Designing an antibody Fv against a fibronectin-binding protein

The target is a fibronectin-binding protein from Paracoccaceae, possibly a single domain of it: MDKFRRGMLVALAALPLVQGAQAQGVGLSGAYVAYGLNPDGSAYQGDVTIIHAGQSVAMTWRIGNDTYRGEGTLEGRVLSVNWGDGQPVIYVVMPNGALHGTWADGTALEKLVPD

The starting Fv, with VH and VL each numbered sequentially: VH: QVQLVQSGAEVKKPGSSVKVSCKASGGTISNHLIGWVRQAPGQGLEWVGSVFAFFDVINYARKFQGRVTITADKSSNIAYMELTSLRFEDTAVYYCARAVLVPPGASPEQRKGLMEVWGQGTTVTVSS VL: QSALTQPPSASGSPGQSVTISCTGTYNNIGGGLTVSWYQQHAGKVPKLMIFENSNRPSGVPDRFSGSKSGNTASLTVSGLQAEDEADYYCSSRDSSSGAYVFGGGTKLTVL

None of these binders has been made or tested, so every structure and binding effect is a prediction.

In the first round, what does VH F55T do? VH F55 lies against target Y35, G36, L37, L109, E110 and K111.

Prediction: Computed binding goes down sharply, with no reliable pose. Threonine is probably too short and polar to cover this patch.

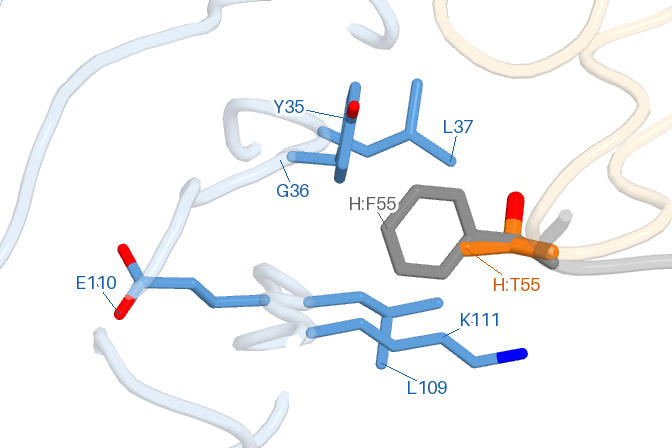
VH F55T laid onto the earlier pose near target Y35, L37 and K111, with the old side chain gray, the new one orange and the target blue. Only one of the repeated predictions is pictured each time, with dashes for its possible hydrogen bonds; the text counts only contacts that most of the models share.

VH V102 rests on target S42, and its backbone hydrogen-bonds to target N38 and A43. How does V102M fare?

Prediction: A large predicted loss, and the pose becomes uncertain. Valine favors an extended backbone, so flexible methionine may hold those bonds in place less well.

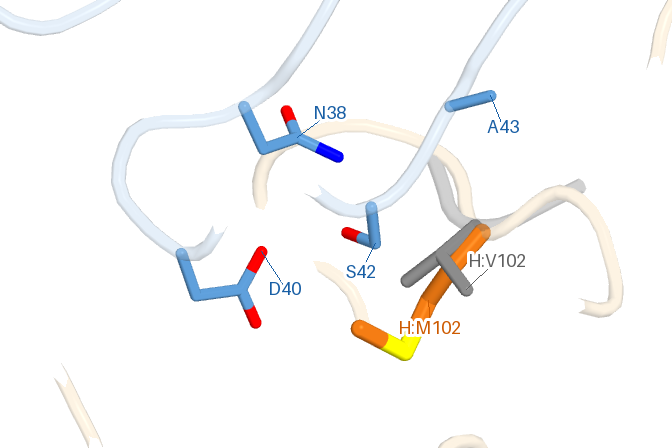
VH V102M with target N38, D40, S42 and A43.

Next door, VH L101 contacts target A43, Y44 and Q45. What follows from L101D?

Prediction: It underperforms badly in silico, without a dependable pose. Burying a charge against these uncharged residues is probably costly.

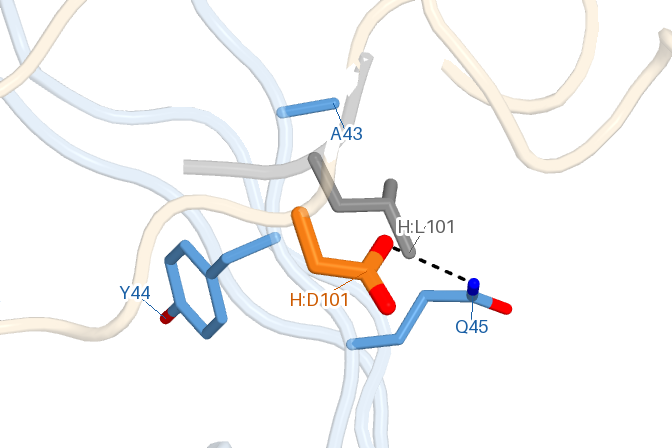
VH L101D with target A43, Y44 and Q45.

What about VH L101E, at that same site, together with VH F54H? VH F54 touches target Y35 and makes a backbone hydrogen bond to target K111.

Prediction: The pair is predicted to be strongly deleterious, and its placement is unclear. Glutamate may repeat aspartate's problem, though histidine could contribute.

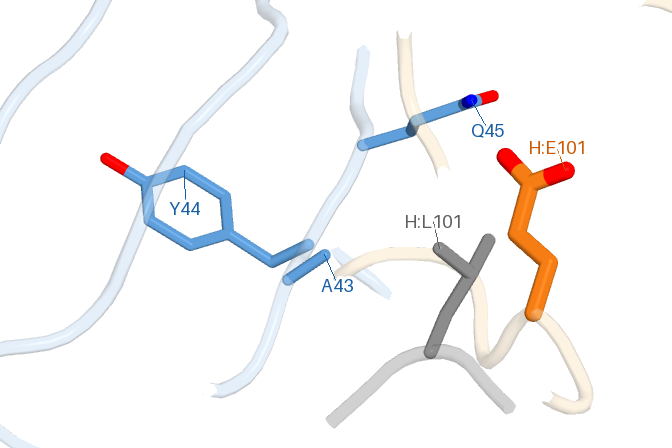
VH L101E laid onto the earlier pose near target A43, Y44 and Q45.

How does VH L101I, a swap between isomers, behave against target A43, Y44 and Q45?

Prediction: It is predicted to bind far more weakly, again with no trustworthy pose. Shape seems to matter as well as charge, since isoleucine branches closer to the backbone.

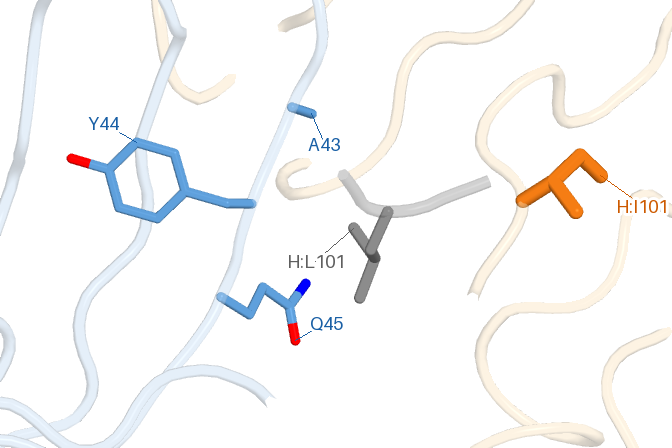
VH L101I with target A43, Y44 and Q45.

The next round combines VH F55V, on the patch around target L37 and K111, with VH V100I, where valine only grazes target A43. What happens?

Prediction: Computed binding falls steeply and no pose is convincing. Valine is short and branched like threonine, making it a plausible cause, but the swaps are not separated.

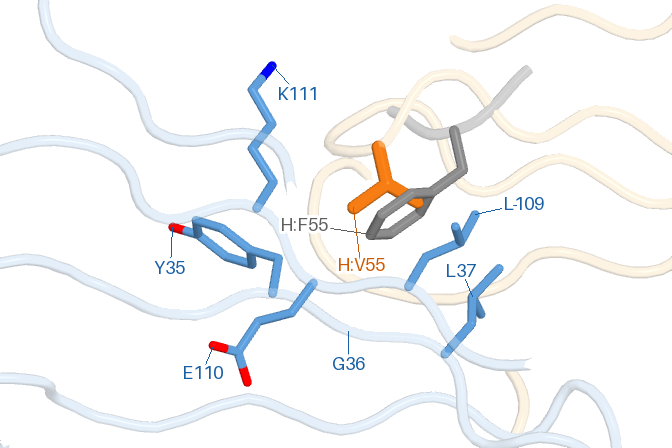
VH F55V with target Y35, G36, L37, L109, E110 and K111.

VH R111 leans on target D40, while VH K112 brushes target S42. What do R111L and K112R do together?

Prediction: They underperform by a wide margin in silico, leaving the pose unresolved. Removing a positive charge beside an aspartate may hurt, although either swap could be responsible.

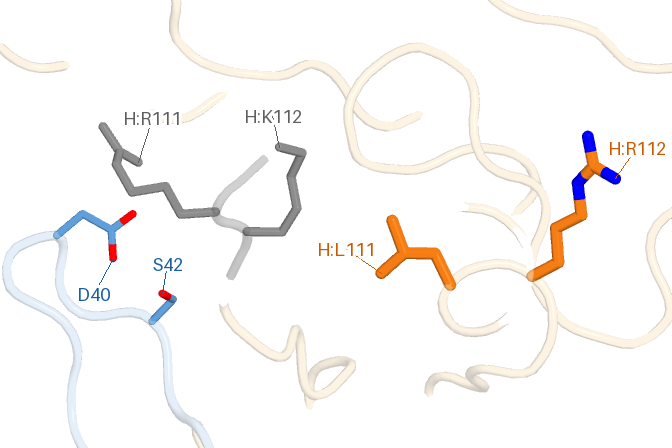
VH R111L and K112R laid onto the earlier pose near target D40 and S42.

Still on the starting design, what comes of VH F54I with VH V100P? The phenylalanine meets target Y35 and K111, and the valine skims target A43.

Prediction: The pair is predicted to be beneficial, and becomes the best design so far. Both positions keep their contacts, but the pose shifts. VH N31 moves its hydrogen bond from target Y35 to Q45, VH P103 reaches target G64, and VL E52 nears the like-charged target D40. VH V57 leaves target L37, and VH L101 leaves target Q45. Proline may stiffen CDR-H3, but neither swap can be credited alone.

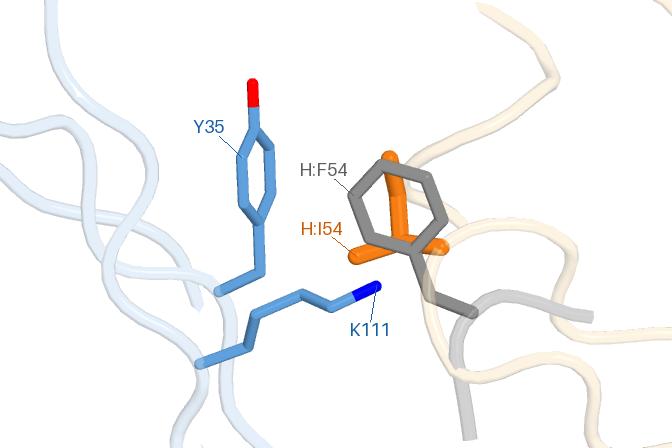
VH F54I with target Y35 and K111.

VH G105, in CDR-H3, makes only glancing contact with target D66 and Y68. What does G105F bring?

Prediction: It outperforms the best design so far in silico and is carried forward. The new ring sits against target Y68, W83 and W103, probably burying aromatic surface that glycine left open. As the pose shifts, the VH P104 backbone regains a hydrogen bond to target Y68, while VH P103 loses target G64.

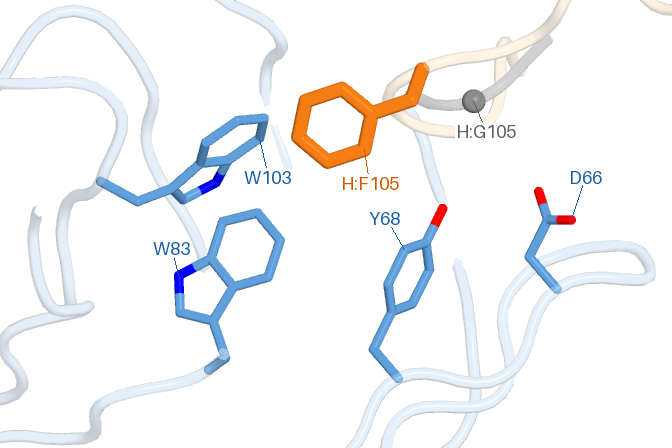
VH G105F with target D66, Y68, W83 and W103.

VH P104 nestles against target Y44, I63 and W103 and bonds to Y68, beside VH F105 on the aromatic cluster. How do P104L and F105E fare together?

Prediction: A heavy predicted loss, with no credible pose. Glutamate likely suits the aromatic rings poorly, and losing proline may also loosen the loop.

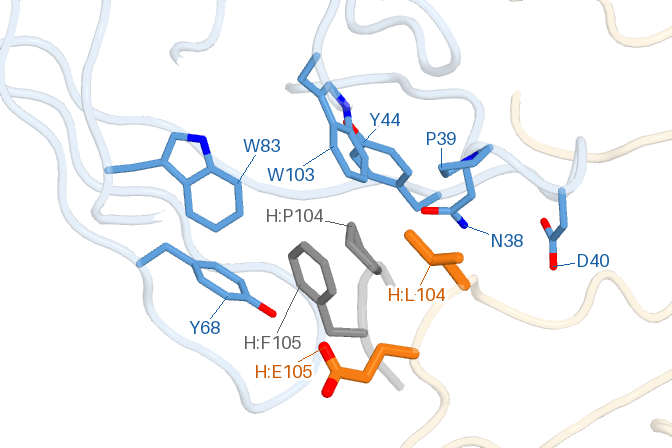
VH P104L and F105E laid onto the earlier pose near target Y44, Y68, W83 and W103.

In CDR-H2, VH F52 contacts target L37 and A43, and VH F55 covers the patch around target L37 and K111. What is the effect of F52V with F55Y?

Prediction: The variant is predicted to bind much more weakly and cannot be placed reliably. Valine may leave a gap, or tyrosine's hydroxyl may lack room.

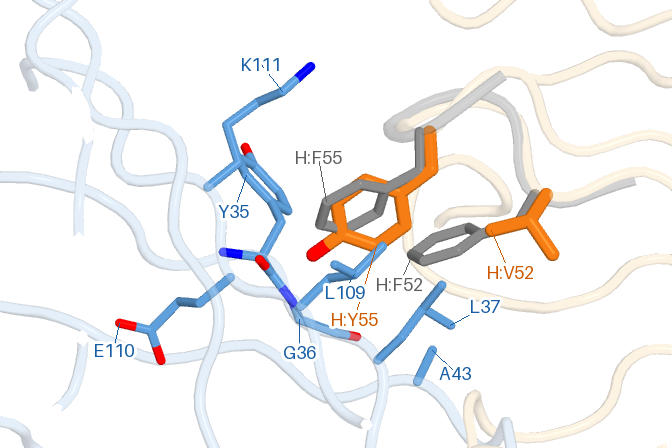
VH F52V and F55Y laid onto the earlier pose near target L37, A43 and K111.

VH L101 now touches target A43 and Y44. What does the swap L101K do?

Prediction: Computed binding drops a long way, and the pose is in doubt. This site appears to disfavor charge of either sign.

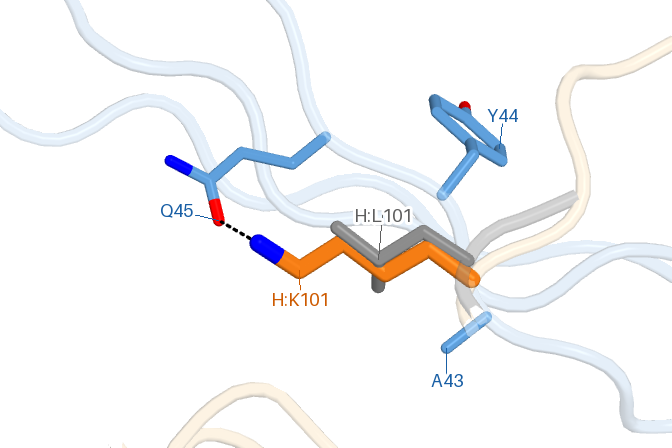
VH L101K with target A43, Y44 and Q45.

What about VH F55L, on the patch around target L37 and K111, paired with VH Q110E, where glutamine just reaches target D66?

Prediction: A predicted gain, and both swaps join the best design so far. VH L55 keeps target G36, L37 and K111 but gives up Y35, L109 and E110. VH V57 returns to target L37, and VH P103 to target G64. Leucine may supply the nonpolar reach that threonine and valine lack. VH E110 sits near the like-charged target D66, so its contacts do not explain the gain, and neither swap is tested alone.

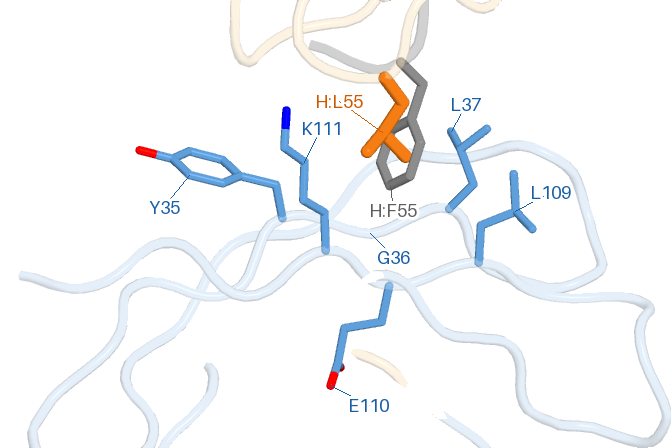
VH F55L with target Y35, G36, L37, L109, E110 and K111.

VH P108 has no lasting contact with the target. How does P108S fare?

Prediction: It is predicted to be deleterious. Serine makes no stable contact either, but VH P103 loses target G64, suggesting that the proline helps shape the loop.

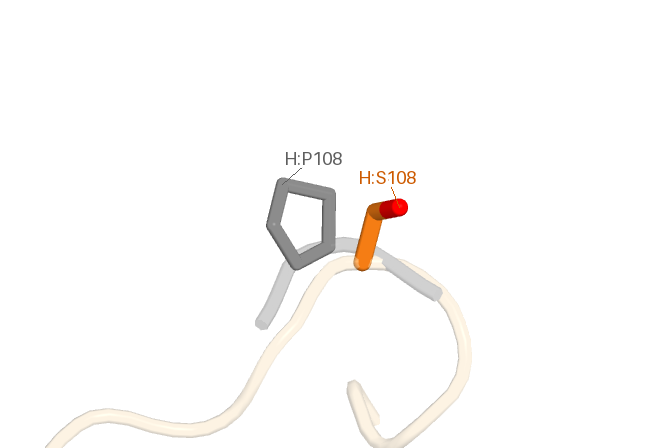
VH P108S, with no target residue close enough to draw.

What happens with VH L101N, where leucine meets target A43 and Y44, plus VH F105A, where phenylalanine meets target Y68, W83 and W103?

Prediction: The pair underperforms in silico. Asparagine, uncharged and branched at the same carbon as leucine, keeps both contacts, while alanine only skims target D66 and Y68. The missing ring is the likelier cause, though asparagine may share the cost.

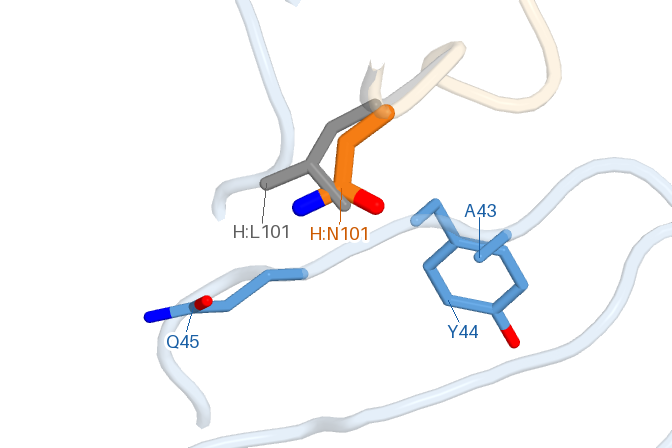
VH L101N with target A43, Y44 and Q45.

Neither VH M115 nor VL S97 holds a persistent target contact. What do VH M115D and VL S97T change?

Prediction: They are predicted to be neutral and are not kept. Neither new residue engages the target, and a new hydrogen bond from VH E110 to the target N65 backbone brings no evident benefit.

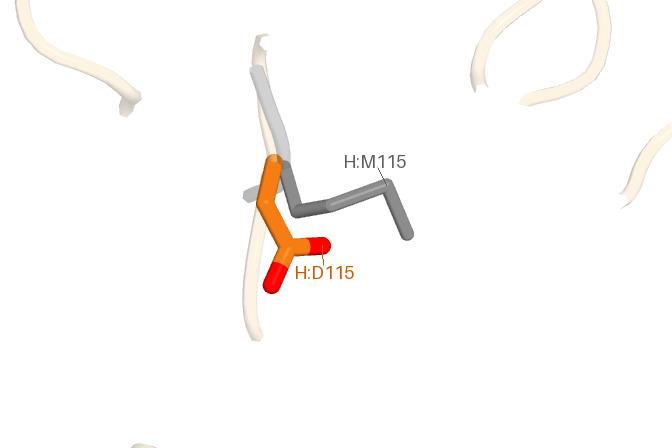
VH M115D, with the old binder laid onto the new pose and no target residue close enough to draw.

VH L33 rests against target L37, S42 and A43, and VL R93 lightly touches target D40. What follows from VH L33V with VL R93H?

Prediction: Computed binding goes down. Histidine remains marginal at target D40, valine only grazes target L37, G41 and A43, and VH P103 loses target G64. The shorter valine probably loosens the fit, but histidine's share is unknown.

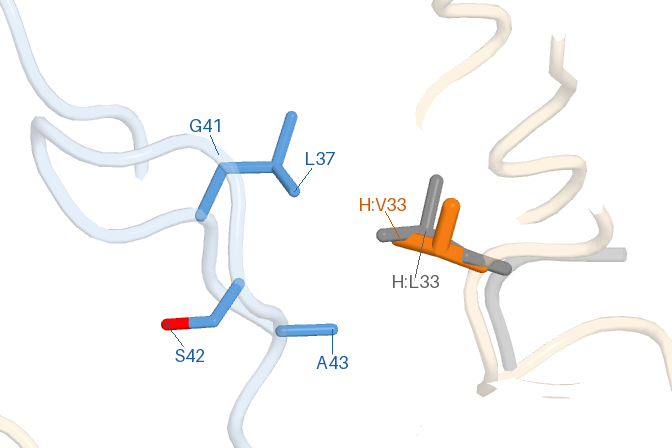
VH L33V with target L37, G41, S42 and A43.

The best design overall carries VH F54I, F55L, V100P, G105F and Q110E. It has a confidently modelled interface and is predicted to bind far more tightly than the start: VH: QVQLVQSGAEVKKPGSSVKVSCKASGGTISNHLIGWVRQAPGQGLEWVGSVFAILDVINYARKFQGRVTITADKSSNIAYMELTSLRFEDTAVYYCARAPLVPPFASPEERKGLMEVWGQGTTVTVSS VL: QSALTQPPSASGSPGQSVTISCTGTYNNIGGGLTVSWYQQHAGKVPKLMIFENSNRPSGVPDRFSGSKSGNTASLTVSGLQAEDEADYYCSSRDSSSGAYVFGGGTKLTVL

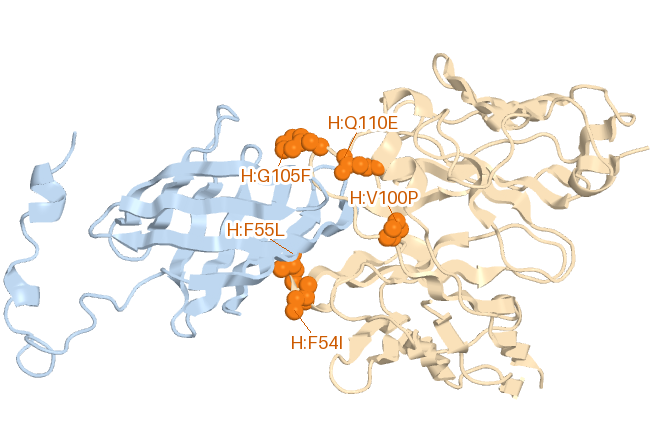
The final complex, with the target pale blue, the binder pale orange and side chains that differ from the start as orange spheres.

What does this target want? The predictions favor nonpolar cover around target Y35, L37 and A43, supplied by VH L33, F52, I54, L55 and V57. At VH 55, leucine or phenylalanine fits, while short, branched residues fare poorly. In CDR-H3, they favor leucine at VH 101 against target A43 and Y44, and valine at VH 102, whose backbone bonds to target N38 and A43. They also favor proline at VH 104 and an aromatic ring at VH 105 against target Y68, W83 and W103, the one gain traced to a single swap.

They argue against charge or isoleucine at VH 101, methionine at VH 102, and replacing VH P108, even though it makes no steady contact. Less certainly, because the swaps came in pairs, they also argue against shrinking VH L33 or F52, putting an acid at VH 105, and removing VH R111.